# Mutating an antibody Fv against a bacterial ester cyclase

The target is a bacterial ester cyclase: MDNGPAGMIYFFNDILRPAMPDIHVTIRQQLSEGDLVTTRKTISGTQCGALLGIPATGRAVNIVVIDIVRVKDGKYLEHWGITSLPEVLSQLQN

The starting Fv, numbered sequentially along each chain: VH: QVQLVQSGAEVKKPGESVKVSCKASGYTFTDKTMHWVRQAPGQGLEWMGWIYPRMDVTQYNEKFKGRVTITADKSTSTAYMELSSLRSEDTAVYYCARKTFAFDYWGQGTTVTVSS VL: DIQMTQSPSSLSASVGDRVTITCKASQNIDDFLAWYQQKPGKAPKLLISSADDLQSGVPSRFSGSGSGTDFTLTISSLQPEDFATYFCQQYGSGPYTFGQGTKVEIK

Predicted structure:
């Protein structure tokens, strides 16, 4: 998966949101240094559609995300992140 | 502005079927799941199942699986719940409810009475 | 199925009283817990989602707390319009289940 700004937007809008119609992001912490912004957030939703090959489960999940983005003049230039998504996907398969 | 309007009260005999409608307005119908919840007289609330209209995916409470069918008509923004092989214990108020995180909007309820 | 058990089943209180209702889940449901208010002849009304997130338009005298299996709804100063039945509900895993309800009556 592309880790840049386009890949982040695609994943949220085209992968997560269709599968989780109640998707919600909660910002837990946000820090900045220069043009870098670090965000710790939780993405929450109920899996009501197929998600990365997993049929709908009706289960609610919390996905923890920590990302760092470079922003200049209101534009996202770079994106790095780590997520609990693999663990969440494993839990949905059980 | 979000509104869920249900069809009117029904009186049925054991063995018949009932189909309750729930017309949604004030939001994009295909963006949220629609749930059905019933409440027998003087009793608590019982979840029956949901539909996700965008993908036409349903899930049912196993207690009702085989007797309940939940459908949606995207062109009219209307969800339906059909309960077959009615029994007297199916006498209840039936609600549709939209889910965001929890059930944030409910229909007014449809009373279904099953009597001999 | 996840069972939701409320305490008490009913209570009598006066306007101005602090009211606390508890809800226990038979297994961990993280924070996937909602509270509803229901008046006779009416549909339930959502008060709180995610255990402690107050729904828009709900008075600030209502609050929720807890996570995992033990949850609490608190009304800090009971008002005449708060006499109703309250339900907790888990939405973490289907079938989504409700507590049996707590009826709050005027003393």
């Amino acid at each position: 998966m592309d880790n840049g700004p386009a890949g982040m937007i695609y994943f949220f809008n085209d992968i997560l949101r269709p599968a989780m119609p109640d998707i919600h992001v909660t910002i837990r912490q946000q820090l900045s240094e220069g043009d870098l912004v670090t965000t710790r957030k939780t993405i929450s939703g109920t899996q009501c559609g197929a998600l990365l090959g997993i049929p709908a489960t009706g289960r609610a999940v919390n996905i923890v995300v920590i990302d760092i983005v470079r922003v200049k003049d209101g534009k996202y230039l770079e994106h790095w992140g780590i997520t609990s998504l693999p663990e969440v996907l494993s839990q949905l398969q059980n | 502005q979000v509104q869920l309007v249900q069809s009117g009260a029904e009186v049925k005999k054991p063995g018949e079927s009932v189909k309750v409608s729930c017309k949604a307005s004030g939001y994009t119908f295909t963006d949220k799941t629609m749930h059905w919840v019933r409440q027998a007289p003087g009793q608590g609330l019982e979840w029956m199942g949901w539909i996700y209209p965008r993908m036409d995916v349903t899930q049912y409470n196993e207690k009702f699986k085989g007797r309940v069918t939940i459908t949606a008509d995207k062109s009219t923004s209307t969800a339906y719940m059909e309960l077959s092989s009615l029994r007297s214990e199916d006498t209840a108020v039936y609600y549709c409810a939209r889910k965001t995180f929890a059930f944030d909007y409910w229909g007014q309820g449809t009373t279904v009475t099953v009597s001999s | 199925d996840i069972q939701m058990t409320q305490s008490p089943s009913s209570l009598s209180a006066s306007v101005g009283d602090r009211v606390t209702i508890t809800c226990k889940a038979s297994q961990n449901i993280d924070d996937f817990l909602a509270w509803y208010q229901q008046k006779p002849g009416k549909a339930p009304k959502l008060l709180i989602s995610s255990a402690d997130d107050l729904q828009s338009g709900v008075p600030s005298r209502f609050s929720g707390s807890g996570s995992g299996t033990d949850f609490t709804l608190t009304i800090s100063s009971l008002q005449p319009e708060d006499f109703a039945t309250y339900f907790c509900q888990q939405y973490g895993s289907g079938p989504y289940t409700f507590g049996q309800g707590t009826k709050v009556e005027i003393k």

All structures and binding effects described here are computed, not measured.

## Trial 1: heavy-chain W50R and F101Y

W50 in CDR-H2 rests against target C48 and G58, and F101 in CDR-H3 against target H24. Together, W50R and F101Y appear to impair predicted binding severely, so the starting Fv remains the working design.

The variant cannot be placed reliably on the target. A charged arginine may suit the C48 patch poorly, but neither mutation is tested alone.

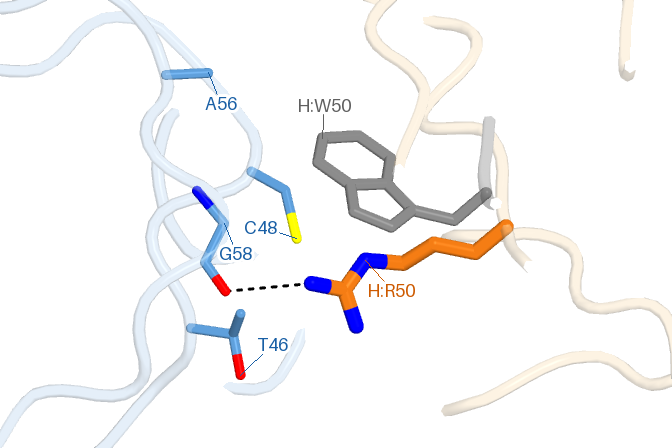
Heavy-chain W50R near target C48 and G58, with the old side chain gray, the new one orange and target residues blue. These views use one predicted model apiece and draw its polar contacts as dashes; some don't hold up in repeat predictions, and the text doesn't count them.

## Trial 2: heavy-chain F101Q

Here only F101, the neighbor of target H24, changes. Predicted affinity rises, and F101Q enters the working design.

Glutamine still lies against H24. A flexible amide probably suits the polar surroundings of H24 and D22 better than a phenyl ring does.

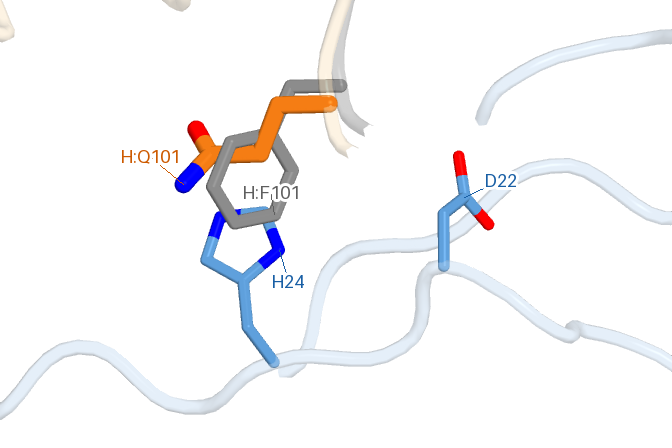
Heavy-chain F101Q beside target D22 and H24.

## Trial 3: heavy-chain Y52W, light-chain F32L and Y96K

Y52 in CDR-H2 hydrogen-bonds to the target's P18 backbone and contacts P21 and C48. F32 in CDR-L1 covers target A60, V61 and N62, while Y96 in CDR-L3 bonds to the target's G58 backbone. The prediction is a large regression, and the mutations are dropped.

Both tyrosine bonds vanish, L32 reaches only N62, and light-chain G92 loses its backbone bond to A60. New contacts, including a salt bridge from light-chain D31 to target R28, apparently cannot compensate.

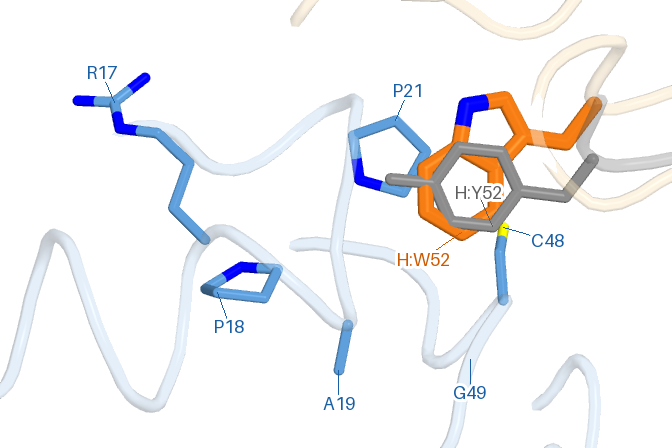
Heavy-chain Y52W near target P18, P21 and C48.

## Trial 4: heavy-chain M55Q and T100D

M55 in CDR-H2 leans on target P18 and G49, and T100 in CDR-H3 grazes target D22. One would expect this variant to bind more tightly, and it becomes the working design.

Q55 hydrogen-bonds to the backbones of P18 and A50, which methionine's side chain cannot do. D100 remains peripheral, but heavy-chain K32 now bonds to the target's P21 backbone, and Q101 trades its packing against H24 for bonding to D22. These polar links plausibly explain the gain, though the mutations share the credit.

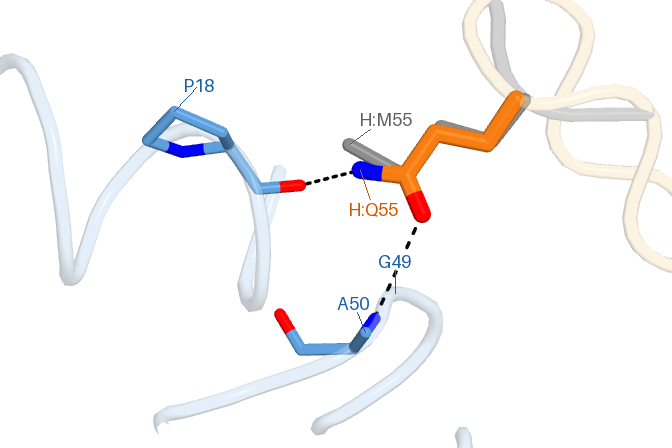
Heavy-chain M55Q with target P18, G49 and A50.

## Trial 5: light-chain G92A

G92 in CDR-L3 forms a backbone-to-backbone hydrogen bond with target A60. G92A makes predicted binding no different and is set aside.

Alanine preserves the bond, so the added methyl group seems merely tolerated.

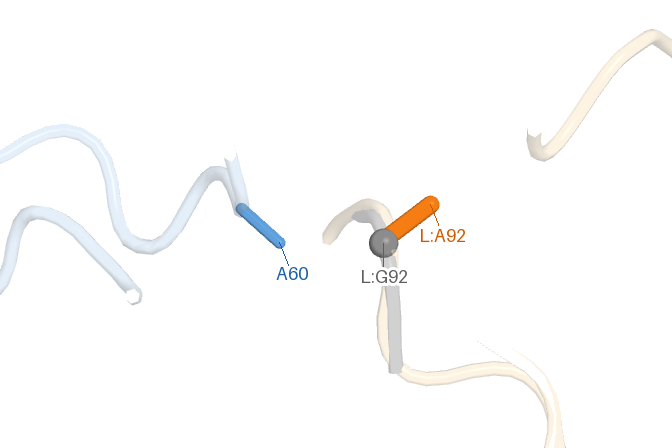
Light-chain G92A beside target A60.

## Trial 6: light-chain Y96G

Y96 bonds to the backbone of target G58. Y96G appears to impair modelled binding and is not kept.

Glycine makes no lasting contact, and light-chain D31 also loses a bond to target N62. The tyrosine probably supplies both an anchor and bulk that supports the neighboring loops.

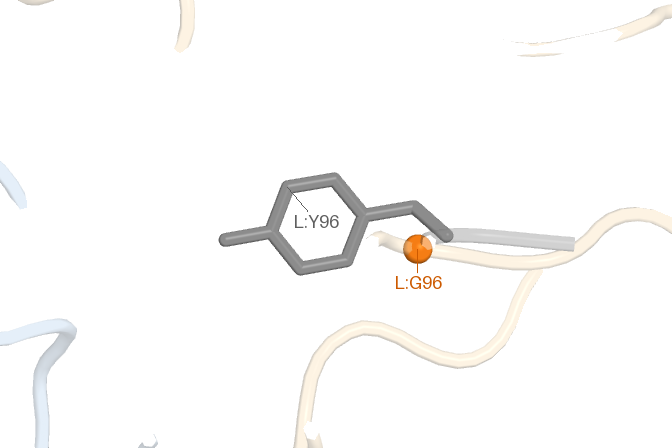
Light-chain Y96G, with the old binder overlaid on the new pose and no target residue near enough to draw.

## Trial 7: heavy-chain D100T and Q101F

D100 skims target D22, while Q101 hydrogen-bonds to it. With both starting residues restored, predicted affinity falls sharply, and the working design stands.

F101 presses against D22 and H24 without those bonds, and heavy-chain K32 lets go of target P21. As in trial 2, this region seems to prefer a polar partner.

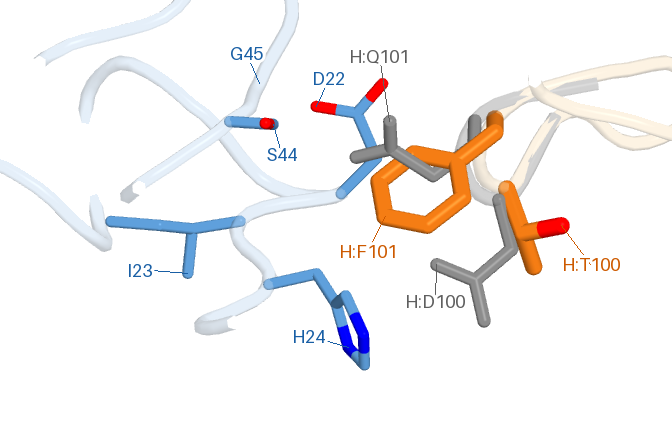
Heavy-chain Q101F and D100T near target D22 and H24.

## Trial 8: heavy-chain V57W and light-chain Y96R

V57 in CDR-H2 brushes target C48 and A56, and Y96 bonds to target G58. The pair is a major predicted regression and is discarded.

The model finds no dependable binding arrangement. Tryptophan may crowd the site, but losing Y96 is already costly by itself.

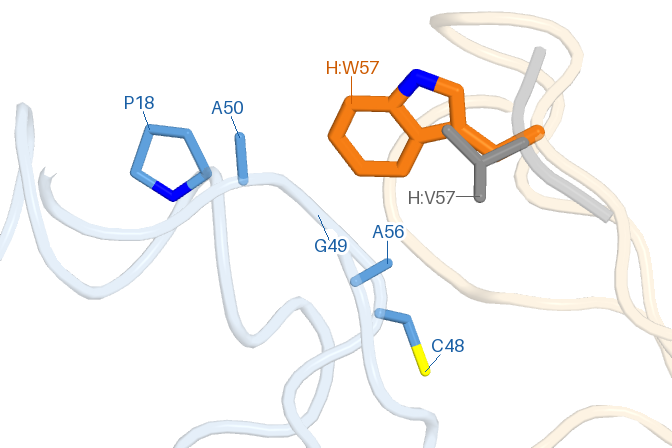
Heavy-chain V57W near target C48 and A56, with the variant overlaid on the earlier design's pose.

## Trial 9: light-chain F32V and Y96M

F32 spans the target strand from A60 to N62, and Y96 holds the G58 backbone. This variant is expected to bind more weakly, so both aromatics stay.

Neither replacement maintains contact with the target. Hydrophobicity alone seems insufficient without the rings' reach and the tyrosine hydroxyl.

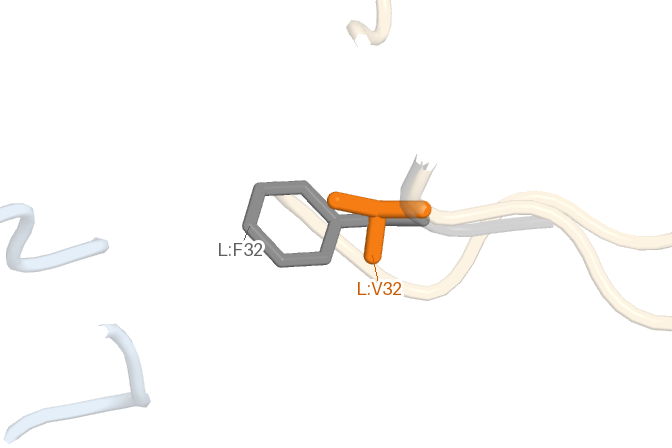
Light-chain F32V, with the old binder overlaid on the new pose and no target residue within drawing range.

## Trial 10: heavy-chain Y52L and K99Q

Y52 bonds to target P18 and nestles among P21, C48 and G49. K99 in CDR-H3 forms a salt bridge with target D22 and a hydrogen bond with T46. The mutations make predicted binding weaker and are left out.

L52 retains only P21 and C48. Q99 still bonds to T46 but, being neutral, cannot form the salt bridge. Either loss could explain the decline.

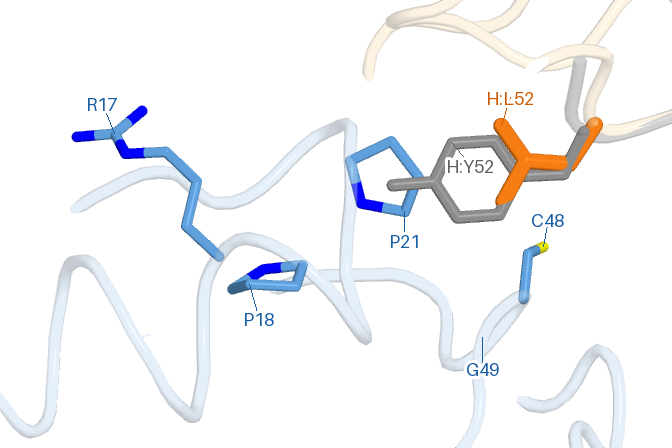
Heavy-chain Y52L near target P18, P21, C48 and G49.

## Trial 11: light-chain D31M

D31 in CDR-L1 hydrogen-bonds to target N62. D31M appears to have no real effect on predicted binding and is not adopted.

Methionine makes no persistent contact, but light-chain D30 takes over the bond to N62, possibly offsetting the loss.

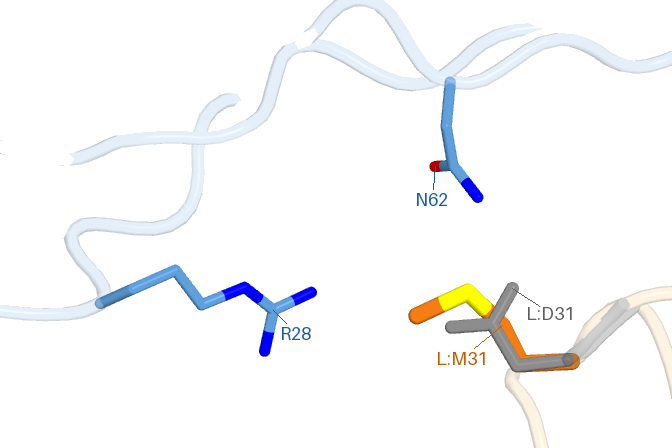
Light-chain D31M near target R28 and N62.

## Trial 12: heavy-chain A102G, light-chain G92A and S93D

A102 in CDR-H3 has no stable target contact. In CDR-L3, G92 bonds to target A60, and S93 lightly touches G58 and R59. Predicted affinity rises, and all three mutations join the working design.

A92 keeps the backbone bond, while G102 stays off the target and D93 only skirts T57 through R59. Heavy-chain Q101 shifts from bonding with D22 to lying against H24, and Q55 settles against G49. Attraction between D93 and R59, or a looser CDR-H3, might help, but the contacts offer no clear explanation.

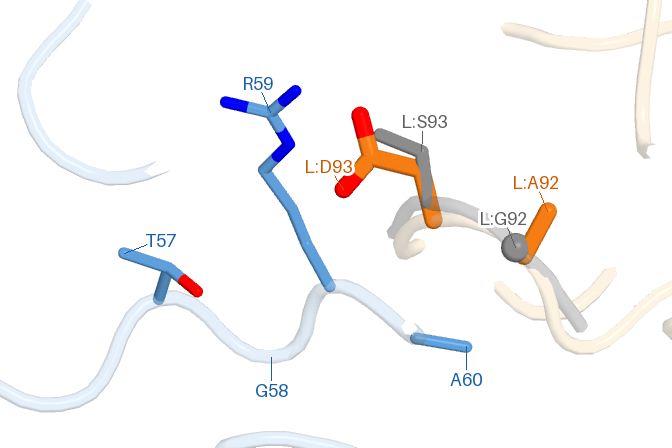
Light-chain G92A and S93D along target T57, G58, R59 and A60.

## Trial 13: heavy-chain Y52D and K99S, light-chain D30H

Y52 occupies the target patch around P18 and C48, K99 links to target D22 and T46, and D30 in CDR-L1 grazes target N62. The prediction is a regression, and none is carried forward.

All three replacements make only glancing contact, and heavy-chain Q55 loses its bond to target A50. Echoing trial 10, shorter side chains at 52 and 99 probably give up too much.

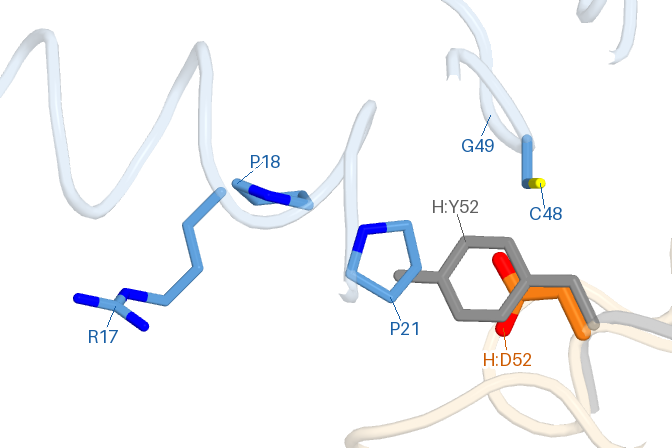
Heavy-chain Y52D near target P18, P21 and C48.

## Trial 14: heavy-chain Q101S

Q101 now both touches and hydrogen-bonds to target H24. One would expect the serine variant to bind about as tightly, and glutamine stays.

Serine keeps the bond without the packing, suggesting that polarity matters more than size here.

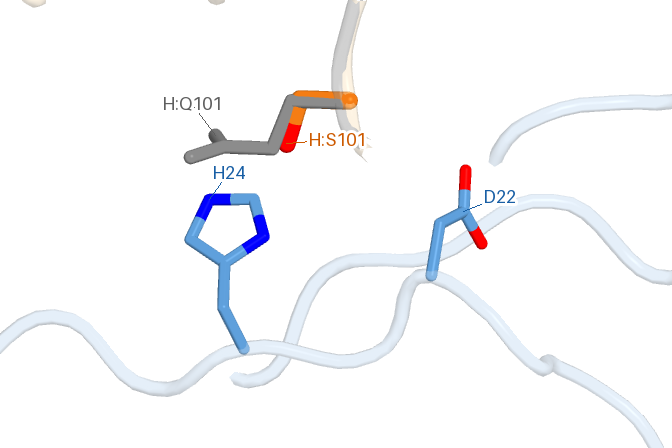
Heavy-chain Q101S beside target D22 and H24.

## Trial 15: heavy-chain K32N and light-chain D31E

K32 in CDR-H1 bonds to the target's P21 backbone, while D31 now only brushes target R28 and N62. The pair leaves predicted binding essentially unchanged and is not retained.

N32 loses the P21 bond, and E31 gains one to N62. These changes may cancel, or both may matter little.

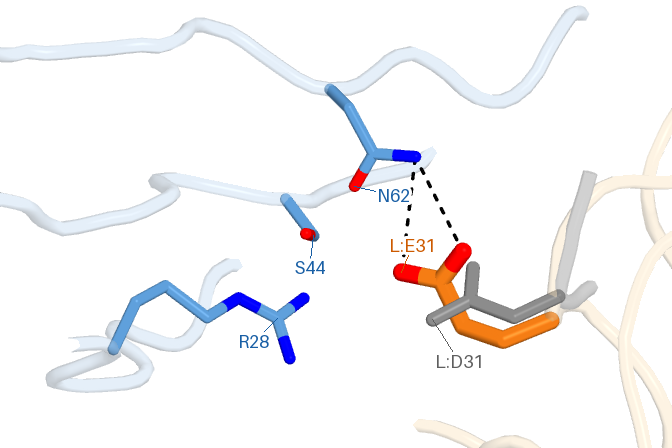
Light-chain D31E near target R28, S44 and N62.

## The resulting design

The best design, from trial 12, carries heavy-chain M55Q, T100D, F101Q and A102G with light-chain G92A and S93D. It is predicted to bind far better than the starting Fv, through a confidently modelled interface.

Its sequence: VH: QVQLVQSGAEVKKPGESVKVSCKASGYTFTDKTMHWVRQAPGQGLEWMGWIYPRQDVTQYNEKFKGRVTITADKSTSTAYMELSSLRSEDTAVYYCARKDQGFDYWGQGTTVTVSS VL: DIQMTQSPSSLSASVGDRVTITCKASQNIDDFLAWYQQKPGKAPKLLISSADDLQSGVPSRFSGSGSGTDFTLTISSLQPEDFATYFCQQYADGPYTFGQGTKVEIK

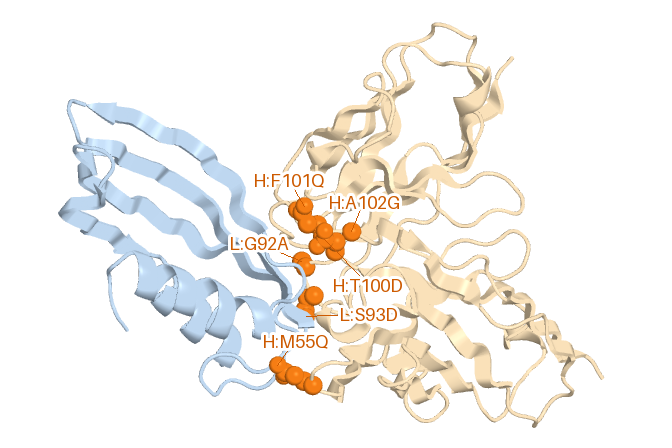
The final complex, with the target pale blue, the binder pale orange and mutated side chains as orange spheres.

## What this target wants from a binder

On the heavy chain, the predictions favor aromatic W50 and Y52 around target C48, with Y52 and Q55 bonding to exposed backbone at P18 and, for Q55, A50. They favor positively charged K99 opposite target D22, and glutamine or serine at 101 beside H24.

On the light chain, they favor F32 across the target's A60–N62 strand, Y96 bonding to G58, and glycine or alanine at 92 pairing with the A60 backbone. Position 31 is tolerant.

The predictions disfavor phenylalanine at heavy-chain 101 and the loss of light-chain Y96. Replacing heavy-chain W50, Y52 or K99 or light-chain F32, or enlarging heavy-chain V57, also looks risky, although those changes are only tested in combination.